# Nanobody variants against a Nocardia CBS domain-containing protein

A histidine sits among the nonpolar strand residues of this site on the target, a CBS domain-containing protein from Nocardia. Nearby loops and helices add charged side chains.

Target sequence: MTTAMLPPPPIHHPLEIPQHAVGVIHRVRDAVRALPAPTLPRDMLAATTVGDLAFTHVIDARTLAVVARKDRHIQPIAAMITEHLLGVTATVVGSAIMVTLR

Starting nanobody: QVQLVESGGALVQPGGSLRLSCAASGFTEGFAYYRWYRQAPGKEREWVAGIDSEDNSTSYEDSVKGRFTISRDDARNTVYLQMNSLKPEDTAVYYCAKDVIRGGFSFERYWGQGTQVTVSS

This is the structural model for those sequences.
Amino acid sequence: MTTAMLPPPPIHHPLEIPQHAVGVIHRVRDAVRALPAPTLPRDMLAATTVGDLAFTHVIDARTLAVVARKDRHIQPIAAMITEHLLGVTATVVGSAIMVTLR
Amino acid sequence: QVQLVESGGALVQPGGSLRLSCAASGFTEGFAYYRWYRQAPGKEREWVAGIDSEDNSTSYEDSVKGRFTISRDDARNTVYLQMNSLKPEDTAVYYCAKDVIRGGFSFERYWGQGTQVTVSS
């Protein structure tokens, strides 16, 4: 059956979906892009979502790279991901955030 | 070796249009993002627009949305920034950037040398 692209009912524990499944990481990418943009003081040109502030690239079945457009948004975006998405770890590498399935 | 070359910067009047190009050469395979940044005198470099090479989705800084368009020509390894309805506040050196990401948490960012855009009233 198909639930590879759509989540099953409200259980968000990935034990029912293999951690390395390509469909899971693409749903994570979509979720990251849709997160509200962090707001900074004097950020008059702030985007509305994280997807407006960062590129996202699926590296492999378990890893998403989130590349912030502005350096000052790296840590606020990493914090937004950590706070709102369960089941992932966000690690800053240079100016990118590597988001991995736990 | 690897190179990004911007071109197309010029002096234009307010309301004018300009098309910037960023030609990439010497890059090996890897996932890549192209972006345009700009830096006005006395200000930090700021993001302007970007294109996600996986699905070609585009994103824009709010102040340029609707006036600027980023696009790619994969056959020529070139990214463009079409700038319409230019304003004096668009005056800046415009930089192309390319991020290359590979497995194993490999990340590299490359910059061009910049092209000057001046919008004078």

All structures and binding outcomes here are computed predictions, not measurements. Numbering runs sequentially along each chain and follows no antibody scheme.

The histidine is target H57. At the start, binder F31 and Y33 in CDR1 lie against it, and binder D52 in CDR2 meets target F55. CDR3 covers further strand residues, including target I59, V93 and A96, while the framework meets target loop residues R69 and K70. Each candidate is one edit to the working design, the best binder so far.

## The strands around target H57 and V67

Think of Y33->I, in CDR1, as a large upgrade to predicted binding. The tyrosine touches target F55, H57 and V67 and hydrogen-bonds to the H57 backbone. Isoleucine keeps only F55 and V67, and binder I101 now reaches V67 too. A compact nonpolar side chain seems to suit this patch well enough to outweigh the lost bond. The edit carries forward.

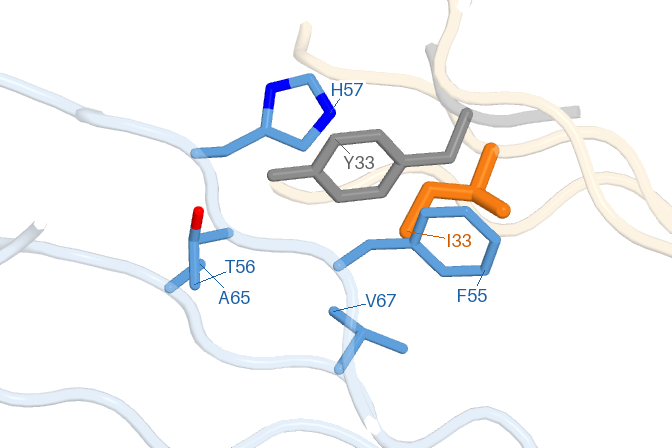
Y33->I beside target F55, H57 and V67, with the old side chain gray, the new one orange and target residues blue. Throughout, dashed lines are the polar contacts of just the one model drawn; the discussion ignores those that don't recur across predictions.

The model suggests that D99->I, in CDR3, leaves affinity far lower than before. The aspartate only grazes target V67, yet with isoleucine the binder cannot be placed reliably. So slight a contact does not explain the drop.

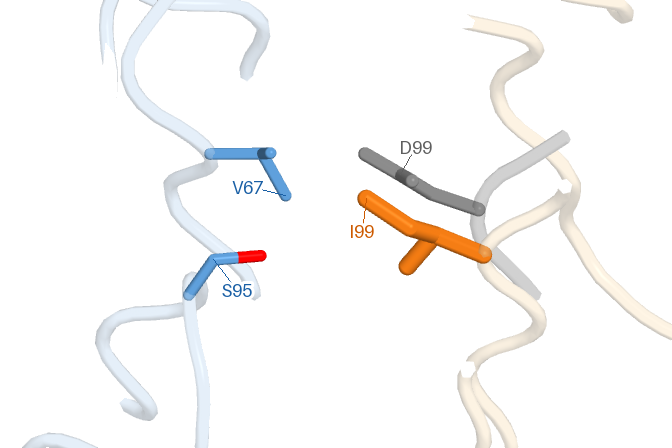
D99->I near target V67 and S95.

With D52->V in place in CDR2, the target is predicted to be engaged far worse than by the working design. The aspartate lies against target F55 and H57 and hydrogen-bonds to H57, whereas valine keeps only F55. Binder F31 also loses target I59. A new salt bridge from binder R35 to target D71 does not compensate, which suggests that this spot prefers a small polar group.

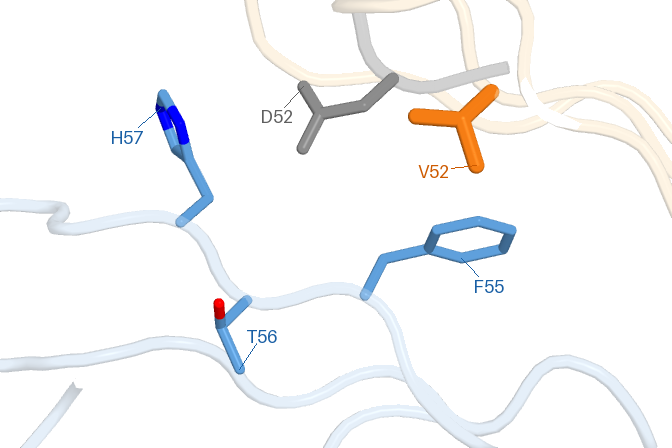
D52->V beside target F55, T56 and H57.

Following I101->M, in CDR3, this binder is expected to bind far more weakly. Isoleucine rests on target V67 and M98, while the methionine candidate has no dependable modelled position. Both residues are nonpolar, so the shorter, branched shape may be what matters.

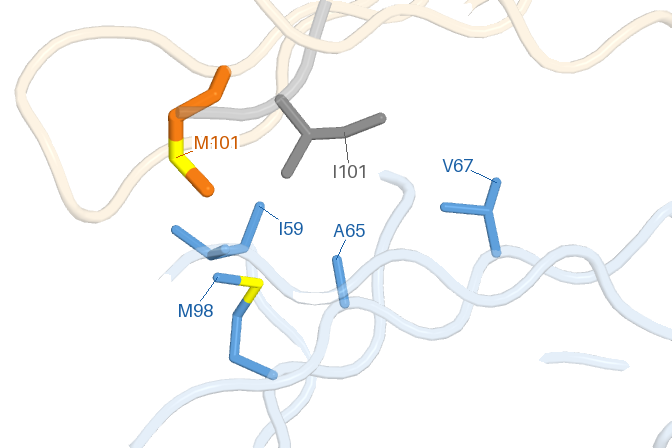
I101->M among target I59, A65, V67 and M98.

With D99->M in place, the binder appears in the model to fall far short of the working design. The light touch on target V67 again gives way to an uncertain complex. Since branched and unbranched nonpolar replacements fare alike, the aspartate may help shape CDR3, though the contacts cannot show this.

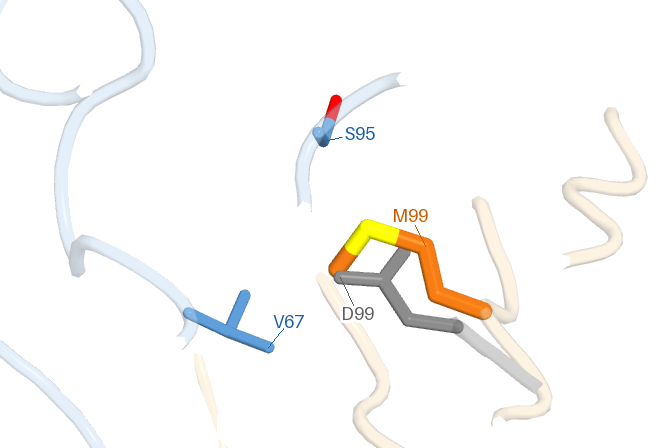
D99->M near target V67 and S95.

## CDR3 at the target turn from V93 to A96

Here's what F107->N does to this binder: it sharply lowers predicted affinity. The ring lies across target V93, G94, S95 and A96, and asparagine replaces that coverage with a hydrogen bond to the V93 backbone. Binder I101 also loses target M98, and binder F105 loses target T91 and V93. The ring may help seat the surrounding loop.

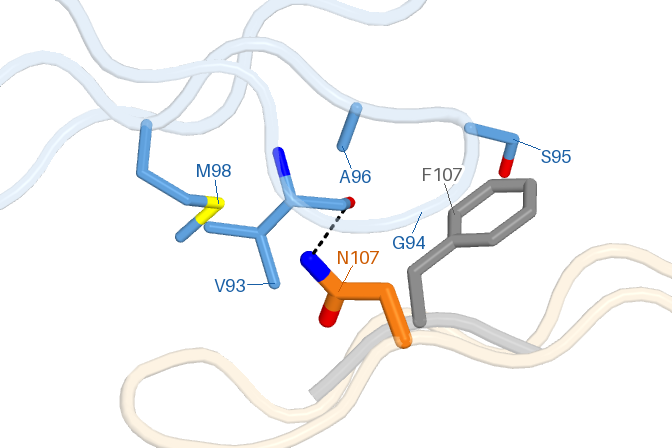
F107->N beside target V93, G94, S95, A96 and M98.

Think of F107->W as a downgrade to modelled binding. Tryptophan covers the same turn residues. Binder R109 gains a hydrogen bond to target S95, while binder D52 loses its bond to target H57. The larger ring perhaps shifts the binder, but its own contacts do not account for the result.

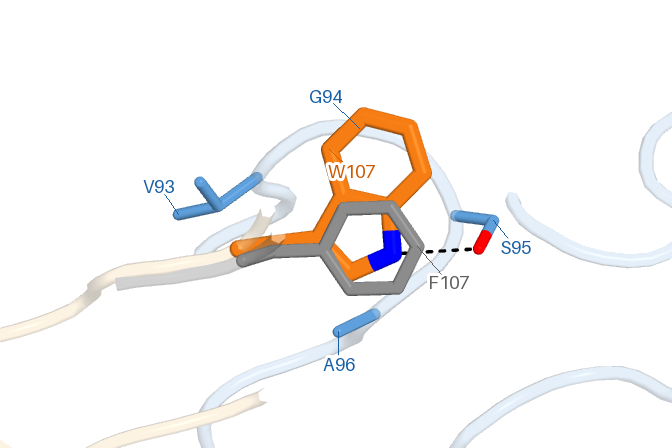
F107->W beside target V93, G94, S95 and A96.

## CDR1 and CDR2 around target F55, H57 and R33

The model suggests that E54->F, in CDR2, leaves affinity lower than before. The glutamate only brushes target H57, and phenylalanine settles against it. However, binder D52 loses its hydrogen bond to H57, and binder E61 loses its salt bridge with target K70. These polar losses plausibly outweigh the added ring contact.

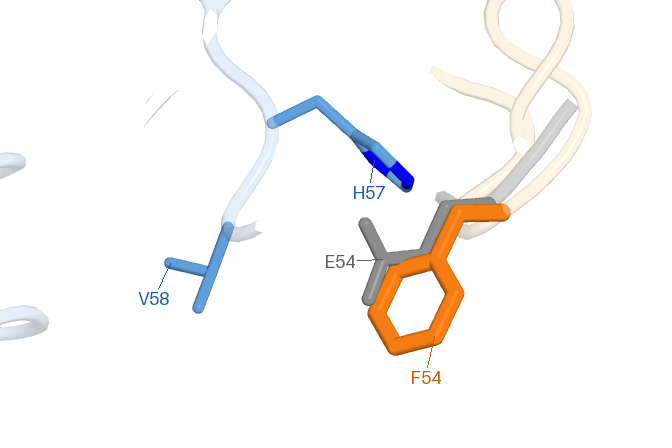
E54->F near target H57 and V58.

With I33->Q in place, the target is expected to be engaged far worse than by the working design. Glutamine keeps target F55 and adds a hydrogen bond to H57, but both it and binder I101 lose target V67. As with tyrosine, a bond to H57 seems a poor trade for a close nonpolar fit around V67.

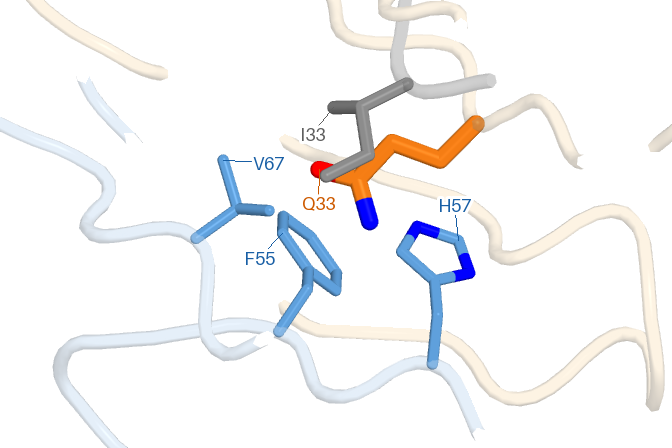
I33->Q beside target F55, H57 and V67.

Following D55->E, in CDR2, this binder is predicted to bind more strongly. The aspartate has no lasting partner on the target. Glutamate carries the same charge one carbon farther out and forms a salt bridge with target R33, on a helix. That reach likely explains the gain, even though binder F31 loses target I59 and binder D52 loses its hydrogen bond to target H57. E55 joins I33 in the working design.

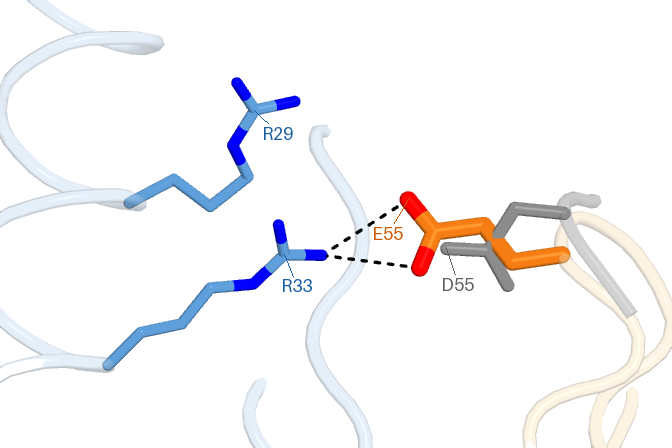
D55->E near target R29 and R33.

With F31->T in place in CDR1, the modelled binder appears to underperform the working design by a wide margin. Phenylalanine leans on target H57. Threonine keeps that contact, hydrogen-bonds to H57 and touches target I59, while binder I101 moves from target V67 to I59. The added contacts may not replace what a broad ring offers the histidine.

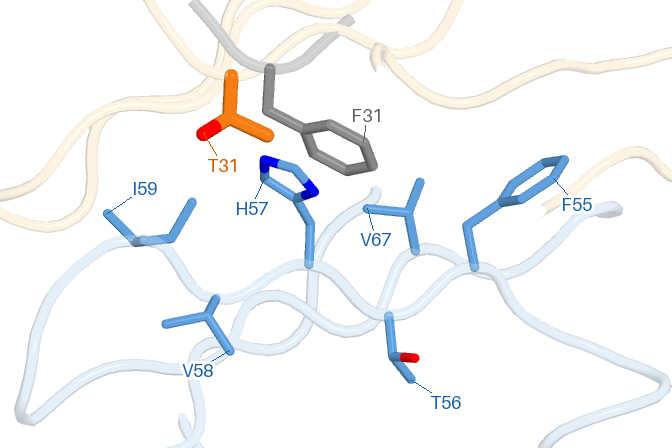
F31->T beside target F55, H57, I59 and V67.

Here's what D52->I does to this binder: it greatly lowers computed affinity. Either side chain touches target F55, but the neighbours change. Binder I33 loses target F55, binder E55 its salt bridge with target R33, and binder I101 target V67, although binder F31 gains target I59. Here the aspartate has no hydrogen bond to H57 to lose, so that bond alone cannot explain its value. More likely, branched nonpolar residues at this position disturb the surrounding fit.

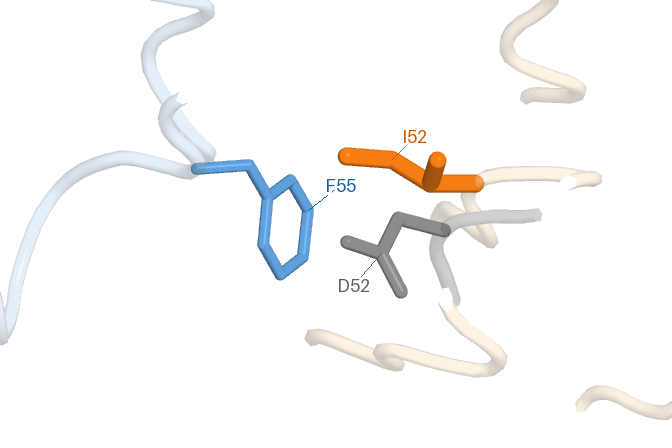
D52->I beside target F55.

Think of I33->Y, which restores the starting residue, as a large downgrade to predicted binding. Tyrosine touches target F55 and V67 just as isoleucine does, and binder E55 even gains a salt bridge with target R29. The contacts leave the drop unexplained, though it agrees with the earlier comparison of these residues.

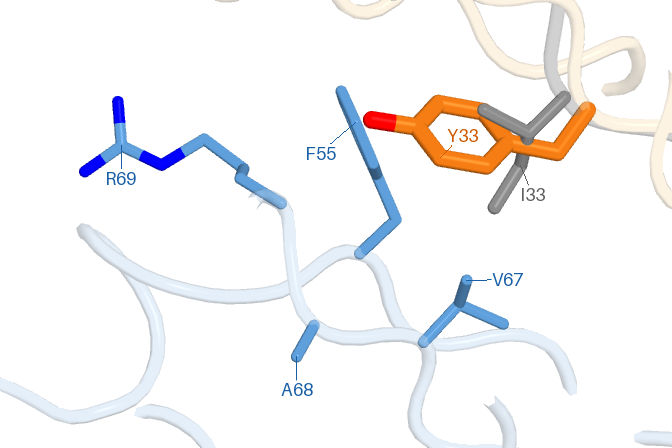
I33->Y beside target F55, V67, A68 and R69.

## The surface around target I59

The model suggests that G104->P, in CDR3, leaves affinity higher than before. Glycine makes no persistent contact, whereas proline sits against target I59 and T63. Binder I101 shifts to target I59 from V67 and M98, binder D62 picks up target L45, and binder E54 stops resting on target H57. Proline adds nonpolar surface and restricts the backbone, and either could help. P104 enters the working design.

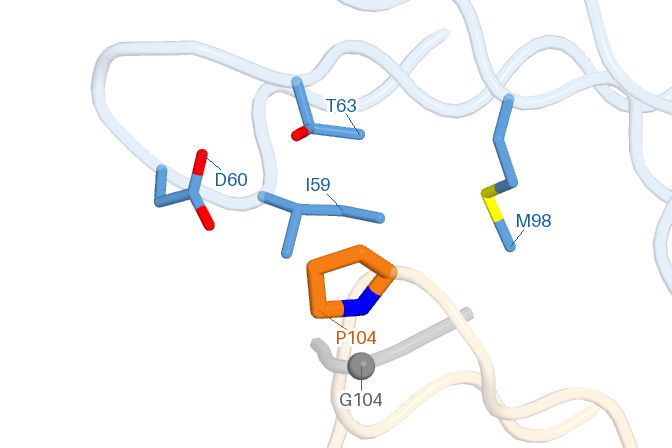
G104->P near target I59, D60, T63 and M98.

With F31->H in place, the target is predicted to be engaged worse than by the working design. Histidine keeps target H57 and adds I59. Binder D52 and E54 also close on H57, while binder D62 loses target L45. Taken with threonine, this suggests that position 31 prefers a nonpolar ring to a more polar side chain.

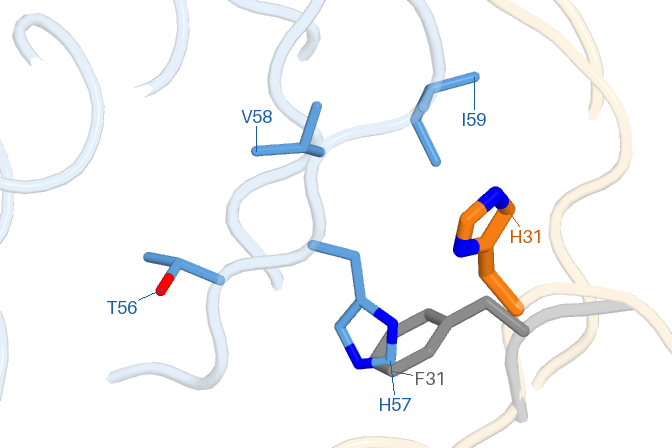
F31->H beside target T56, H57, V58 and I59.

## The edge of CDR2 and target R69

Following N56->S, this binder is expected to bind about as strongly as before. Neither small polar residue holds a contact with the target, which probably explains the tolerance. Binder D62 loses target L45 here too, so that contact seems to matter little. The working design keeps N56.

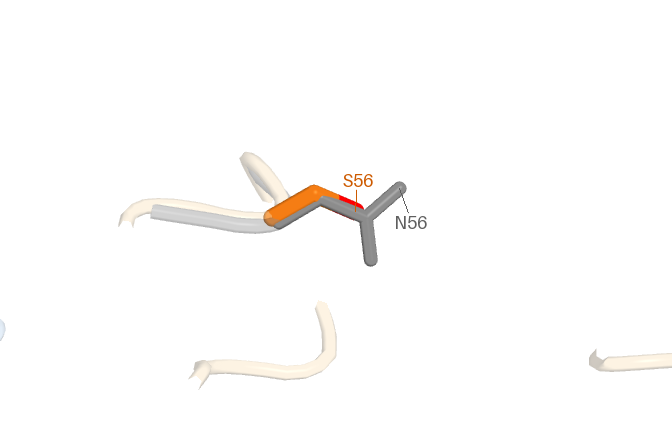
N56->S, with no target residue close enough to be drawn.

With S59->D in place, the binder appears to trail the working design in predicted binding. Serine touches target R69 and hydrogen-bonds to it. Aspartate keeps the contact and forms a salt bridge instead, and binder D62 again loses target L45. Stripping water from a charged group is costly, and the bridge may not repay that cost.

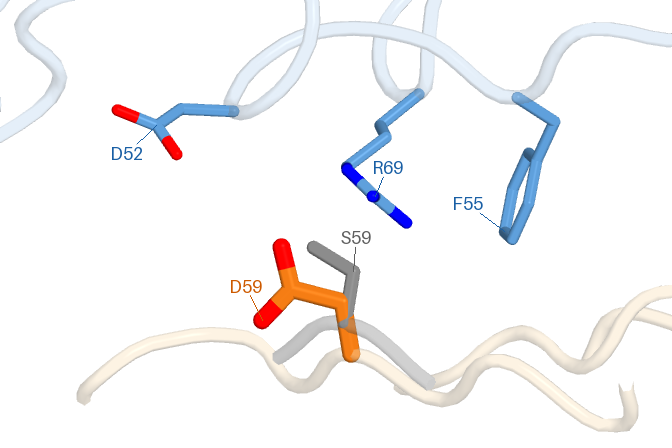
S59->D near the target's D52, F55 and R69.

## The target's V67 patch and V93 turn

Here's what I33->Y does to the binder now that it carries P104: it lowers predicted affinity. Tyrosine keeps target F55 and V67, and also touches and hydrogen-bonds to H57. Binder F31, E54 and I101 gain target I59, H57 and M98 respectively, while binder D62 loses target L45. The contacts do not explain the decline, but the preference for isoleucine holds in each background tested.

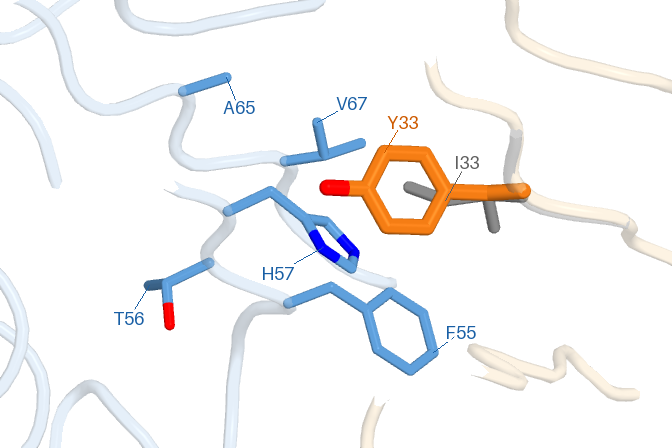
I33->Y beside target F55, H57, A65 and V67.

Think of F107->N, in this same background, as a downgrade to computed binding. Asparagine touches target V93 and A96 and hydrogen-bonds to S95 and the V93 backbone, but gives up the ring's packing against G94 and S95. Binder D99 gains a hydrogen bond to target S95, and binder D62 loses target L45. Polar bonds again seem unable to replace phenylalanine's fit over the turn.

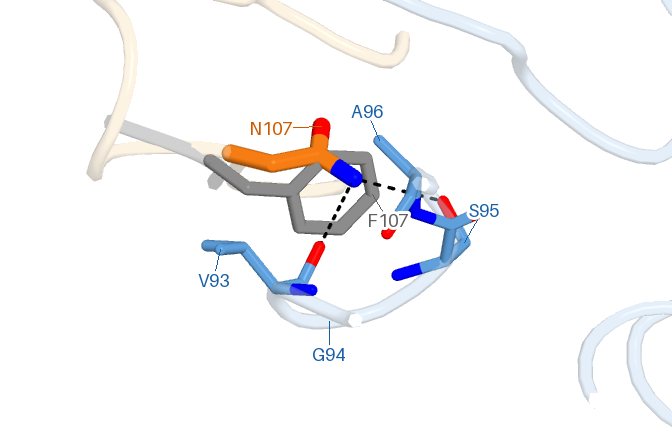
F107->N beside target V93, G94, S95 and A96.

## The whole interface

The best design of the series is Y33->I + D55->E + G104->P. It is predicted to bind far better than the start, and its interface is modelled with confidence.

Final nanobody: QVQLVESGGALVQPGGSLRLSCAASGFTEGFAIYRWYRQAPGKEREWVAGIDSEENSTSYEDSVKGRFTISRDDARNTVYLQMNSLKPEDTAVYYCAKDVIRGPFSFERYWGQGTQVTVSS

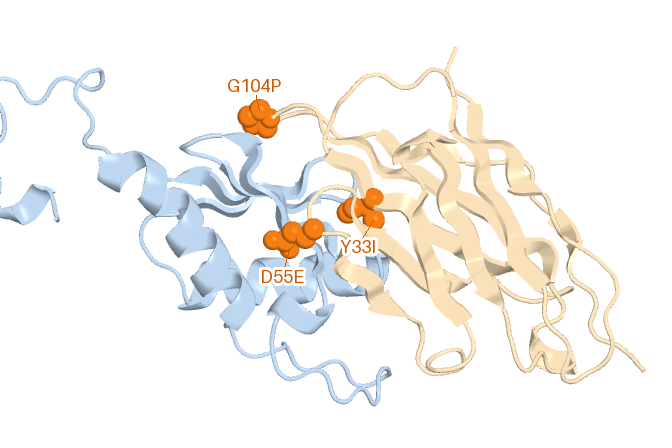
The final complex, with the target pale blue, the binder pale orange and the side chains that differ from the start as orange spheres.

The predictions favor nonpolar side chains of particular shapes over the target's strands and turn. Binder F31 supplies a ring for target H57, and I33 a compact branched group for target F55 and V67. Binder I101 and P104 cover target I59, with the proline also reaching T63. Binder F107 spans target V93 to A96, where both a larger ring and a small amide do worse.

Around this center, they favor polar residues: a glutamate at binder position 55 long enough to reach target R29 and R33, a neutral serine at 59 for target R69, and aspartates at 52 and 99. Binder R35 and W47 along target A68 to K70 complete the main contacts, together with salt bridges from binder E61 to target K70 and binder R109 to target D71, though no candidate edits these positions.

The predictions argue against nonpolar replacements at binder positions 52, 54 and 99, polar ones at 31, 33 and 107, and methionine at 101. On this target, an added hydrogen bond or salt bridge is not by itself a sign of better predicted binding, especially when it displaces a well-fitted nonpolar side chain.